# Nanobody substitutions against an SRPBCC family protein

The target was an SRPBCC family protein from Chloroflexota.

Target sequence: MATLSGTTLINKPVDMVFSFITNAENHKAWQPMLKEAKVTPPGPIGVGSTYIYTTEVMGRRIETKMQVSRFEQNCLWAFKTIGVPQPVETVYAFQPEANATRLTITMEVPAGAYPAAAEAMIKQQMQKSLEDQGKQLKSILEK

Starting nanobody, numbered sequentially along the chain: DVQLVESGGGLVQPGGSLRLSCAASESFFKGYVMAWYRQGPGEQRELVAVINDKGETAYADSVKGRFTISRDNAKNMVYLLMSNLRPEDTAVYYCNRPPGYPWGQGTQVTVSS

Predicted structure:
């Protein structure tokens, strides 16, 4: 199991950054393919909380579920896609730096997920996507 | 709304050829690595070929030398030319952008004697 990570400095306090990112209502802002994002059960987010994402492809609604695997208020939010053969963890880590937040997003890459010949090309794309997501979150949050 | 439309599948004899096409929305396609996956009966979906936006390609060992992936960046199209087809190539073929989500309906390829 390998990991990929991207780090972004967001010029906003950690409590603001954390609350924005963990609130399902905001997820469409940086994940443009989403039609709907909600969380169950209602109430405060914690380990076991499940985000339900809805995407539309050619008019078909597709749901994906992400279950919180680790949670530390203003510090760490991690989740796994559930209902898939090889669930992997994505981790958002939040480090306060004065009045700013250093956000690190880390993704697991399952061993054997891709042919060896394709692995480097796919990992490069995943790394770029992590970096672009961080830039988009910075842009949104600093407005 | 994401557009992903695979086409060109069909019934062929072993040794035959098919060309698959994939139309994708620009926002899903432009600048990204695109791939063909396949899912045989009772199997998990597997990646068989990839192509980046510069035209560099990679293939699974099972299809190398028989399949050719290509793309048309102006039309947001990806193609898979399949040659010397075998019964084990029978599957639903999907195009996508790795790591793969969301999925289209795919196009069925059946290779039978």
């Amino acid at each position: 199991m390998a990991t990929l990570s991207g780090t972004t400095l967001i010029n906003k306090p950690v409590d603001m950054v954390f609350s924005f990112i963990t609130n399902a209502e905001n997820h469409k802002a940086w994940q443009p393919m989403l039609k709907e994002a909600k969380v169950t059960p209602p109430g405060p987010i914690g380990v076991g909380s499940t985000y339900i994402y809805t995407t539309e492809v050619m008019g078909r609604r597709i749901e994906t579920k992400m279950q919180v695997s680790r949670f530390e208020q203003n510090c760490l939010w991690a989740f796994k896609t559930i209902g898939v053969p090889q669930p992997v963890e994505t981790v958002y880590a939040f480090q306060p730096e004065a009045n700013a937040t250093r956000l690190t997003i880390t993704m697991e890459v399952p061993a054997g997920a891709y042919p060896a010949a394709a692995e480097a090309m796919i990992k490069q794309q995943m790394q770029k996507s992590l970096e672009d997501q961080g830039k988009q979150l910075k842009s949104i949050l600093e407005k | 709304d994401v557009q992903l439309v695979e086409s060109g599948g069909g019934l062929v004899q072993p040794g035959g050829s098919l060309r698959l096409s994939c139309a994708a929305s620009e926002s899903f396609f432009k600048g990204y690595v695109m791939a063909w996956y396949r899912q045989g009966p009772g199997e998990q979906r597997e990646l068989v070929a990839v192509i980046n936006d510069k035209g560099e390609t990679a293939y699974a060992d099972s299809v190398k030398g028989r399949f050719t992936i290509s793309r048309d960046n102006a039309k947001n199209m990806v193609y898979l030319l399949m040659s010397n087809l075998r019964p084990e190539d029978t599957a639903v073929y999907y195009c996508n952008r790795p790591p793969g989500y969301p999925w289209g309906q795919g196009t069925q390829v059946t290779v039978s004697s």

However believable they seem, the structures and binding effects described here were computed, never measured.

## V33I and P98Q

The first variant combined V33I in the binder's CDR1 with P98Q in CDR3, and predicted affinity decreased sharply. V33 had rested against the target's helical M121 and Q125, and P98 against I122, with both backbones hydrogen-bonding to Q125. The variant could not be placed reliably, and neither substitution could be blamed alone.

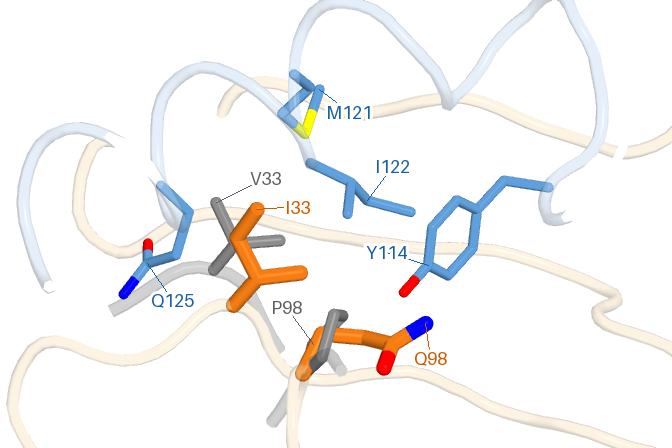
V33I and P98Q near target M121, I122 and Q125, with old side chains gray, new ones orange and target residues blue. Dashes in these pictures mark polar contacts in a single prediction; only those that persist from model to model count as bonds in the text.

## Y101Q and P102W

Changing CDR3 with Y101Q and P102W was predicted to weaken binding. Position 101 only brushed the target with either side chain. Proline 102 had touched target M33, T55 and V57, whereas tryptophan met M33, L34, Y53 and T64 in a shifted pose. Backbone hydrogen bonds from binder V2 to target M58 and from W103 to target R60 disappeared, a possible cost of fitting the large ring.

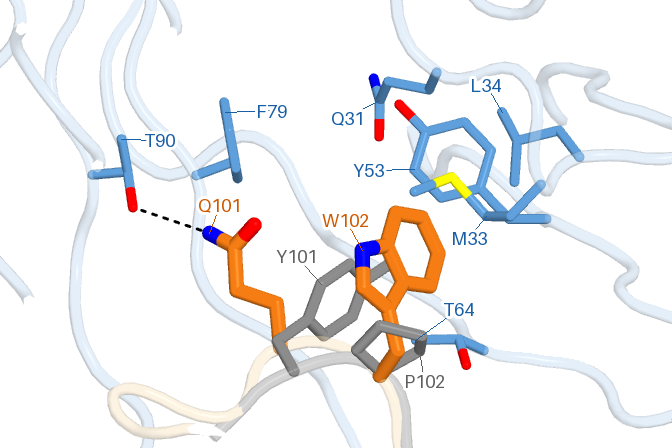
P102W and Y101Q near target M33, L34, Y53 and T64, with the old binder overlaid on the new pose.

## Y32R and Y101F

Y32R in CDR1, together with Y101F, proved inferior by the score. Arginine lay against target Q125 just as tyrosine had, while phenylalanine 101, lacking the hydroxyl, settled against T64. The binder's N-terminus lost contacts with target M58, but the local changes offered no clear explanation.

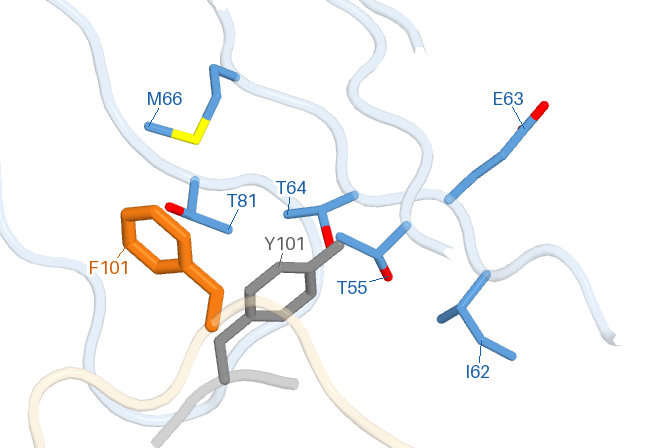
Y101F beside target T64, M66 and T81.

## V33E and V50L

The pairing of V33E with V50L in CDR2 was predicted to destabilize the complex severely. Both valines had touched target M121, with V50 also meeting A118 and I122, and the variant yielded no trustworthy pose. A charge beside this largely nonpolar helix face could have been costly, as could leucine's extra bulk.

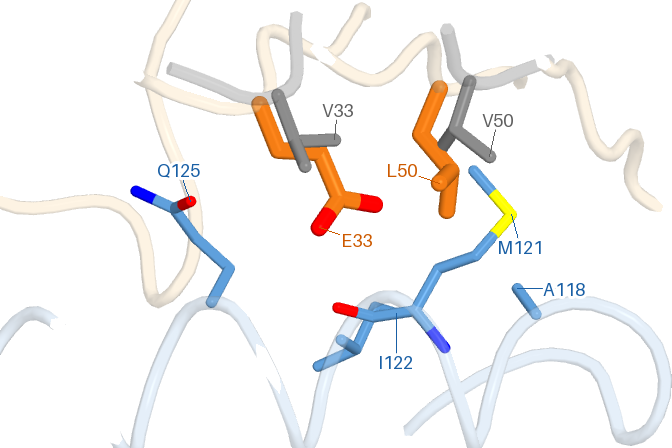
V33E and V50L by target A118, M121, I122 and Q125.

## N52L and P98H

With N52L in CDR2 and P98H in CDR3, the nanobody was predicted to bind far more weakly. The original residues had contacted target M121 and I122, respectively. No dependable pose emerged to separate the two effects, and the starting nanobody remained the working design.

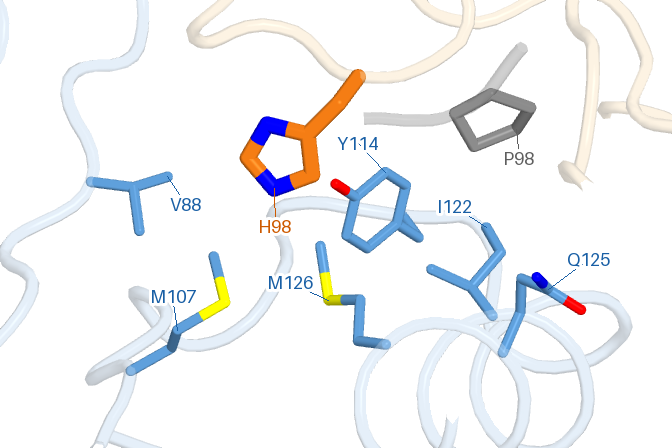
P98H near target I122, Q125 and M126.

## Y32W and P102L

Introducing Y32W and P102L increased predicted affinity. Where tyrosine had covered only target Q125, the broader tryptophan also reached K128, S129 and D132 along the helix. Leucine 102 kept target M33 and T55 and traded V57 for L34 and Y53, a suitable setting for a nonpolar side chain.

The pose shifted, giving binder G31 a backbone hydrogen bond to target K128 and taking D1 away from the like-charged target E56, although N-terminal contacts with M58 were lost. The credit belonged to the pair, and both substitutions entered the working design.

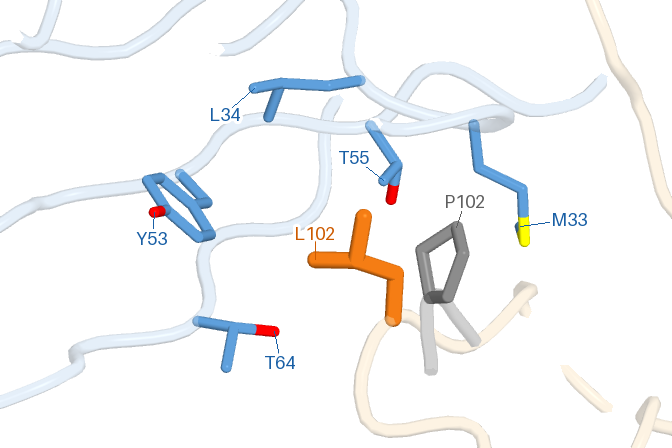
P102L among target M33, L34, Y53 and T55, with the old binder overlaid on the new pose.

## P98Q

On its own, P98Q was predicted to weaken binding greatly. Proline had sat against target I122 and hydrogen-bonded through its backbone to Q125, but glutamine merely grazed them. Binder G31 and W32 also lost hold of target K128. Proline's rigid ring probably held CDR3 in a shape that supported the wider interface.

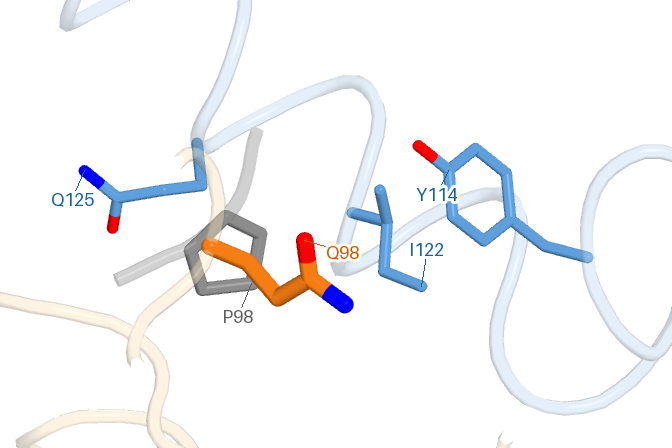
P98Q beside target Y114, I122 and Q125.

## P99R

Next door in CDR3, P99R decreased predicted affinity. Arginine retained proline's contacts with target M107 and M126 and added V88, yet binder G31 and W32 again let go of target K128. A long, charged side chain was probably a poor match for these nonpolar neighbors.

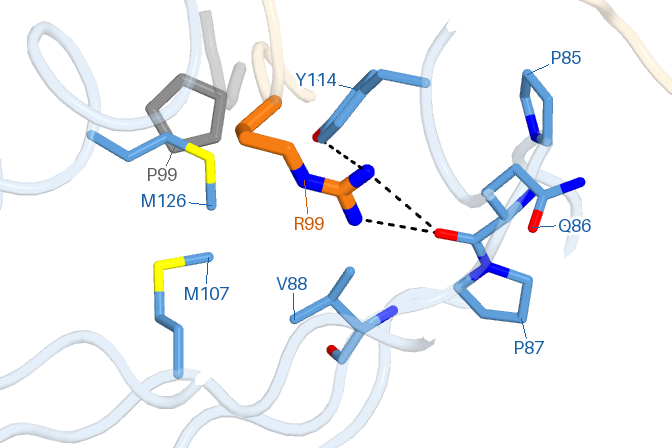
P99R near target V88, M107 and M126.

## F28L

The CDR1 substitution F28L was superior by the score and joined the working design. Phenylalanine had touched the target's loop residues P32 and M33, while leucine touched only M33, and binder V5 lost contact with target M58. These losses did not explain the gain, though a smaller nonpolar residue may have fitted more comfortably.

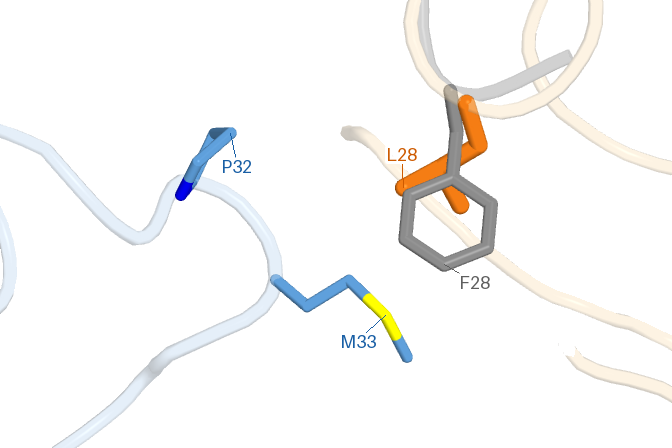
F28L next to target P32 and M33.

## V50A

Trimming CDR2 with V50A was predicted to stabilize the complex, and it too was carried forward. Valine had pressed against target A118, M121 and I122, whereas alanine only skimmed the last two. Since less contact was favored, valine may have been crowding the helix.

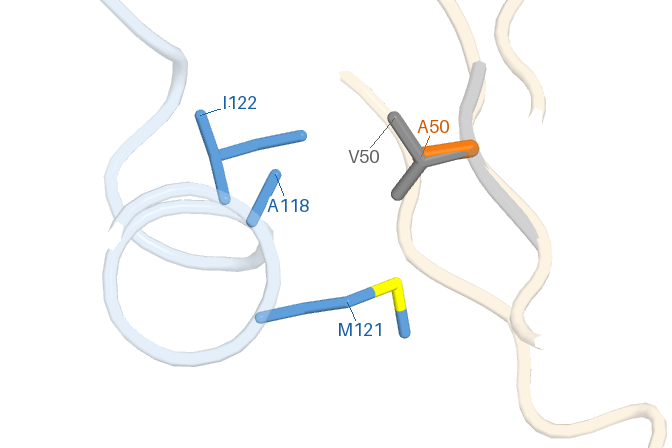
V50A facing target A118, M121 and I122.

## W32N

The variant with W32N in CDR1 was predicted to bind more weakly. Asparagine hydrogen-bonded to target Q125 and K128 but gave up tryptophan's contacts with S129 and D132. The backbone hydrogen bonds from binder G31 and P98 to that helix also vanished. Apparently the new polar contacts could not replace the coverage of a broad ring.

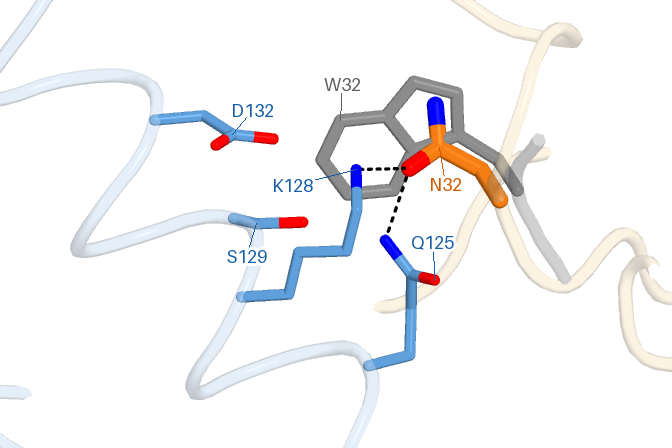
W32N along target Q125, K128, S129 and D132.

## L28R

Predicted affinity decreased steeply with L28R in CDR1. Leucine had leaned on target M33, but arginine found no stable partner, and binder V2 and L4 lost their contacts with target P32 and M33. This suggested that a nonpolar residue at 28 helped organize the binder around that loop.

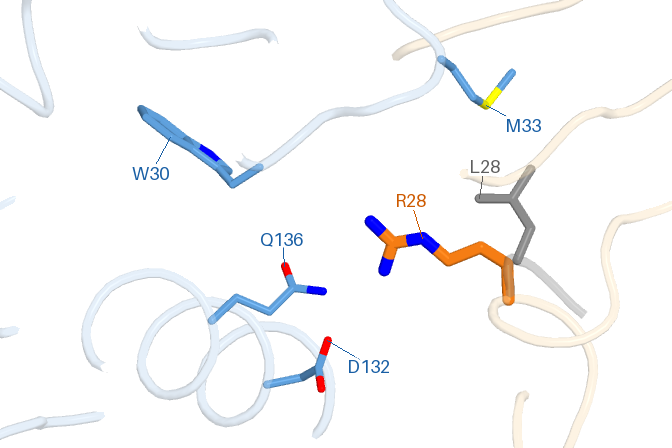
L28R with target W30, M33, D132 and Q136.

## G31Y and A50F

Adding rings to CDR1 and CDR2 through G31Y and A50F gave a variant far inferior by the score. Glycine's backbone had bonded to target K128, and alanine had sat lightly by M121 and I122. No credible pose was found. Crowding at 50 would fit the earlier preference for alanine, but replacing the flexible glycine could also have been responsible.

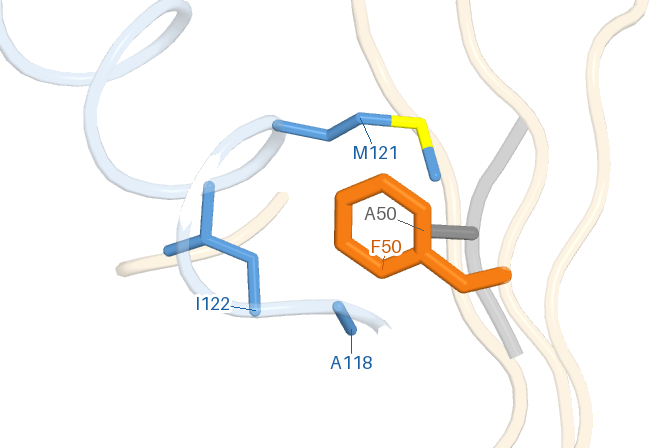
A50F by target A118, M121 and I122.

## P98H

Made alone, P98H was predicted to destabilize the complex considerably. Histidine preserved the contact with target I122 but not the backbone hydrogen bond to Q125, and binder G31 and W32 lost target K128. As with glutamine, the disruption spread to CDR1, consistent with a structural role for proline.

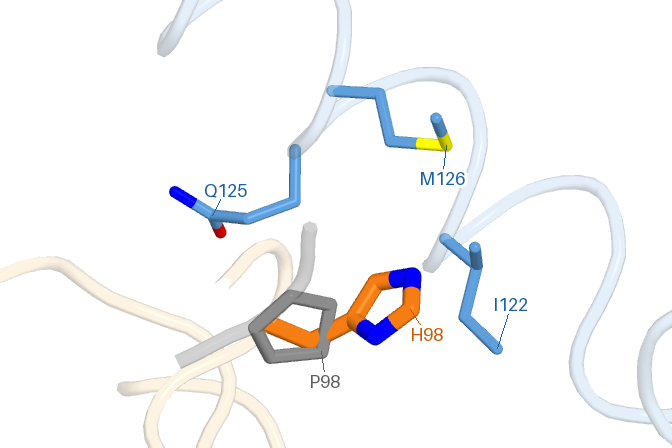
P98H beside target I122, Q125 and M126.

## L102P

Restoring the original CDR3 residue with L102P was predicted to weaken binding. Proline gave up leucine's contacts with target L34 and Y53 and returned to V57. The binder regained its N-terminal hydrogen bond to target M58, but D1 again approached target E56, and W32 lost target D132. This reversal isolated a contribution from leucine, probably through its reach toward L34 and Y53.

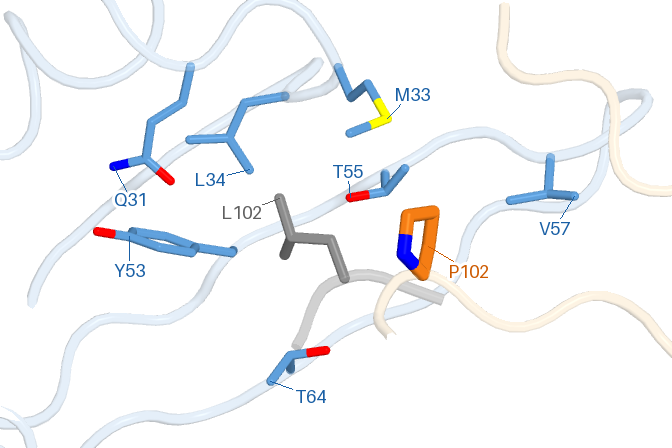
L102P among target M33, L34, Y53, T55 and V57.

## P98I

The CDR3 variant P98I was predicted to bind much more weakly. Isoleucine might have suited target I122 chemically, but no reliable pose remained in which to compare it with proline's contacts at I122 and Q125. Nonpolar character alone seemed insufficient here.

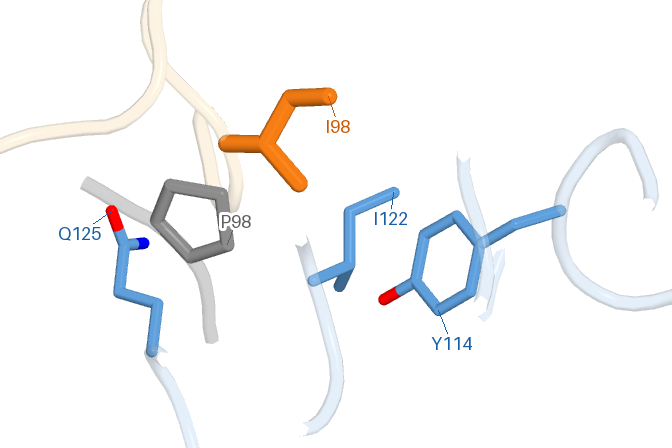
P98I near target Y114, I122 and Q125.

## The final design

The best design overall carried F28L, Y32W, V50A and P102L. It had a confidently modelled interface and was predicted to bind far more tightly than the starting nanobody.

Final sequence: DVQLVESGGGLVQPGGSLRLSCAASESLFKGWVMAWYRQGPGEQRELVAAINDKGETAYADSVKGRFTISRDNAKNMVYLLMSNLRPEDTAVYYCNRPPGYLWGQGTQVTVSS

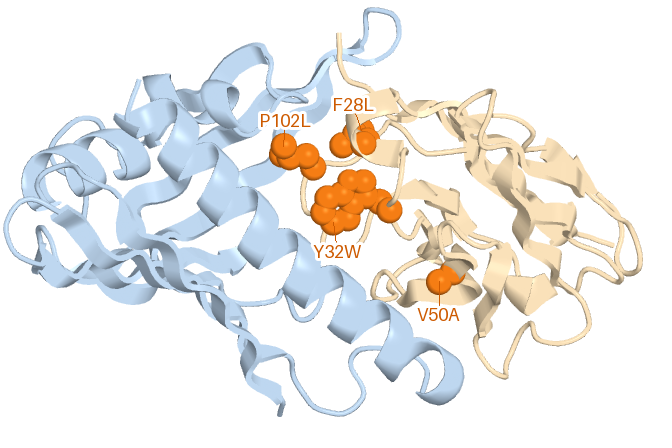
The whole final complex, with the target pale blue, the binder pale orange and side chains that differ from the start as orange spheres.

## What this target wants from a binder

Along the target helix from A118 to D132, the predictions favored a broad tryptophan at binder position 32, a small alanine at 50 and proline at 98. Backbone hydrogen bonds from binder V33 and P98 to target Q125, and from G31 to target K128, accompanied this fit. Binder V33, G31 and N52 were changed only in pairs, so their individual requirements stayed uncertain.

Around target M33, the predictions favored medium-sized nonpolar side chains: leucine at binder 28, and leucine at 102 reaching L34 and Y53. Binder P99 lay against target M107 and M126, and Y101 ended up hydrogen-bonded to target Q31, though it was never varied alone.

The predictions argued against replacing P98, putting arginine at 28 or 99, shrinking W32 to asparagine and, more tentatively, adding bulk at 50. They favored matching each side chain to its space, even when that meant touching less of the target.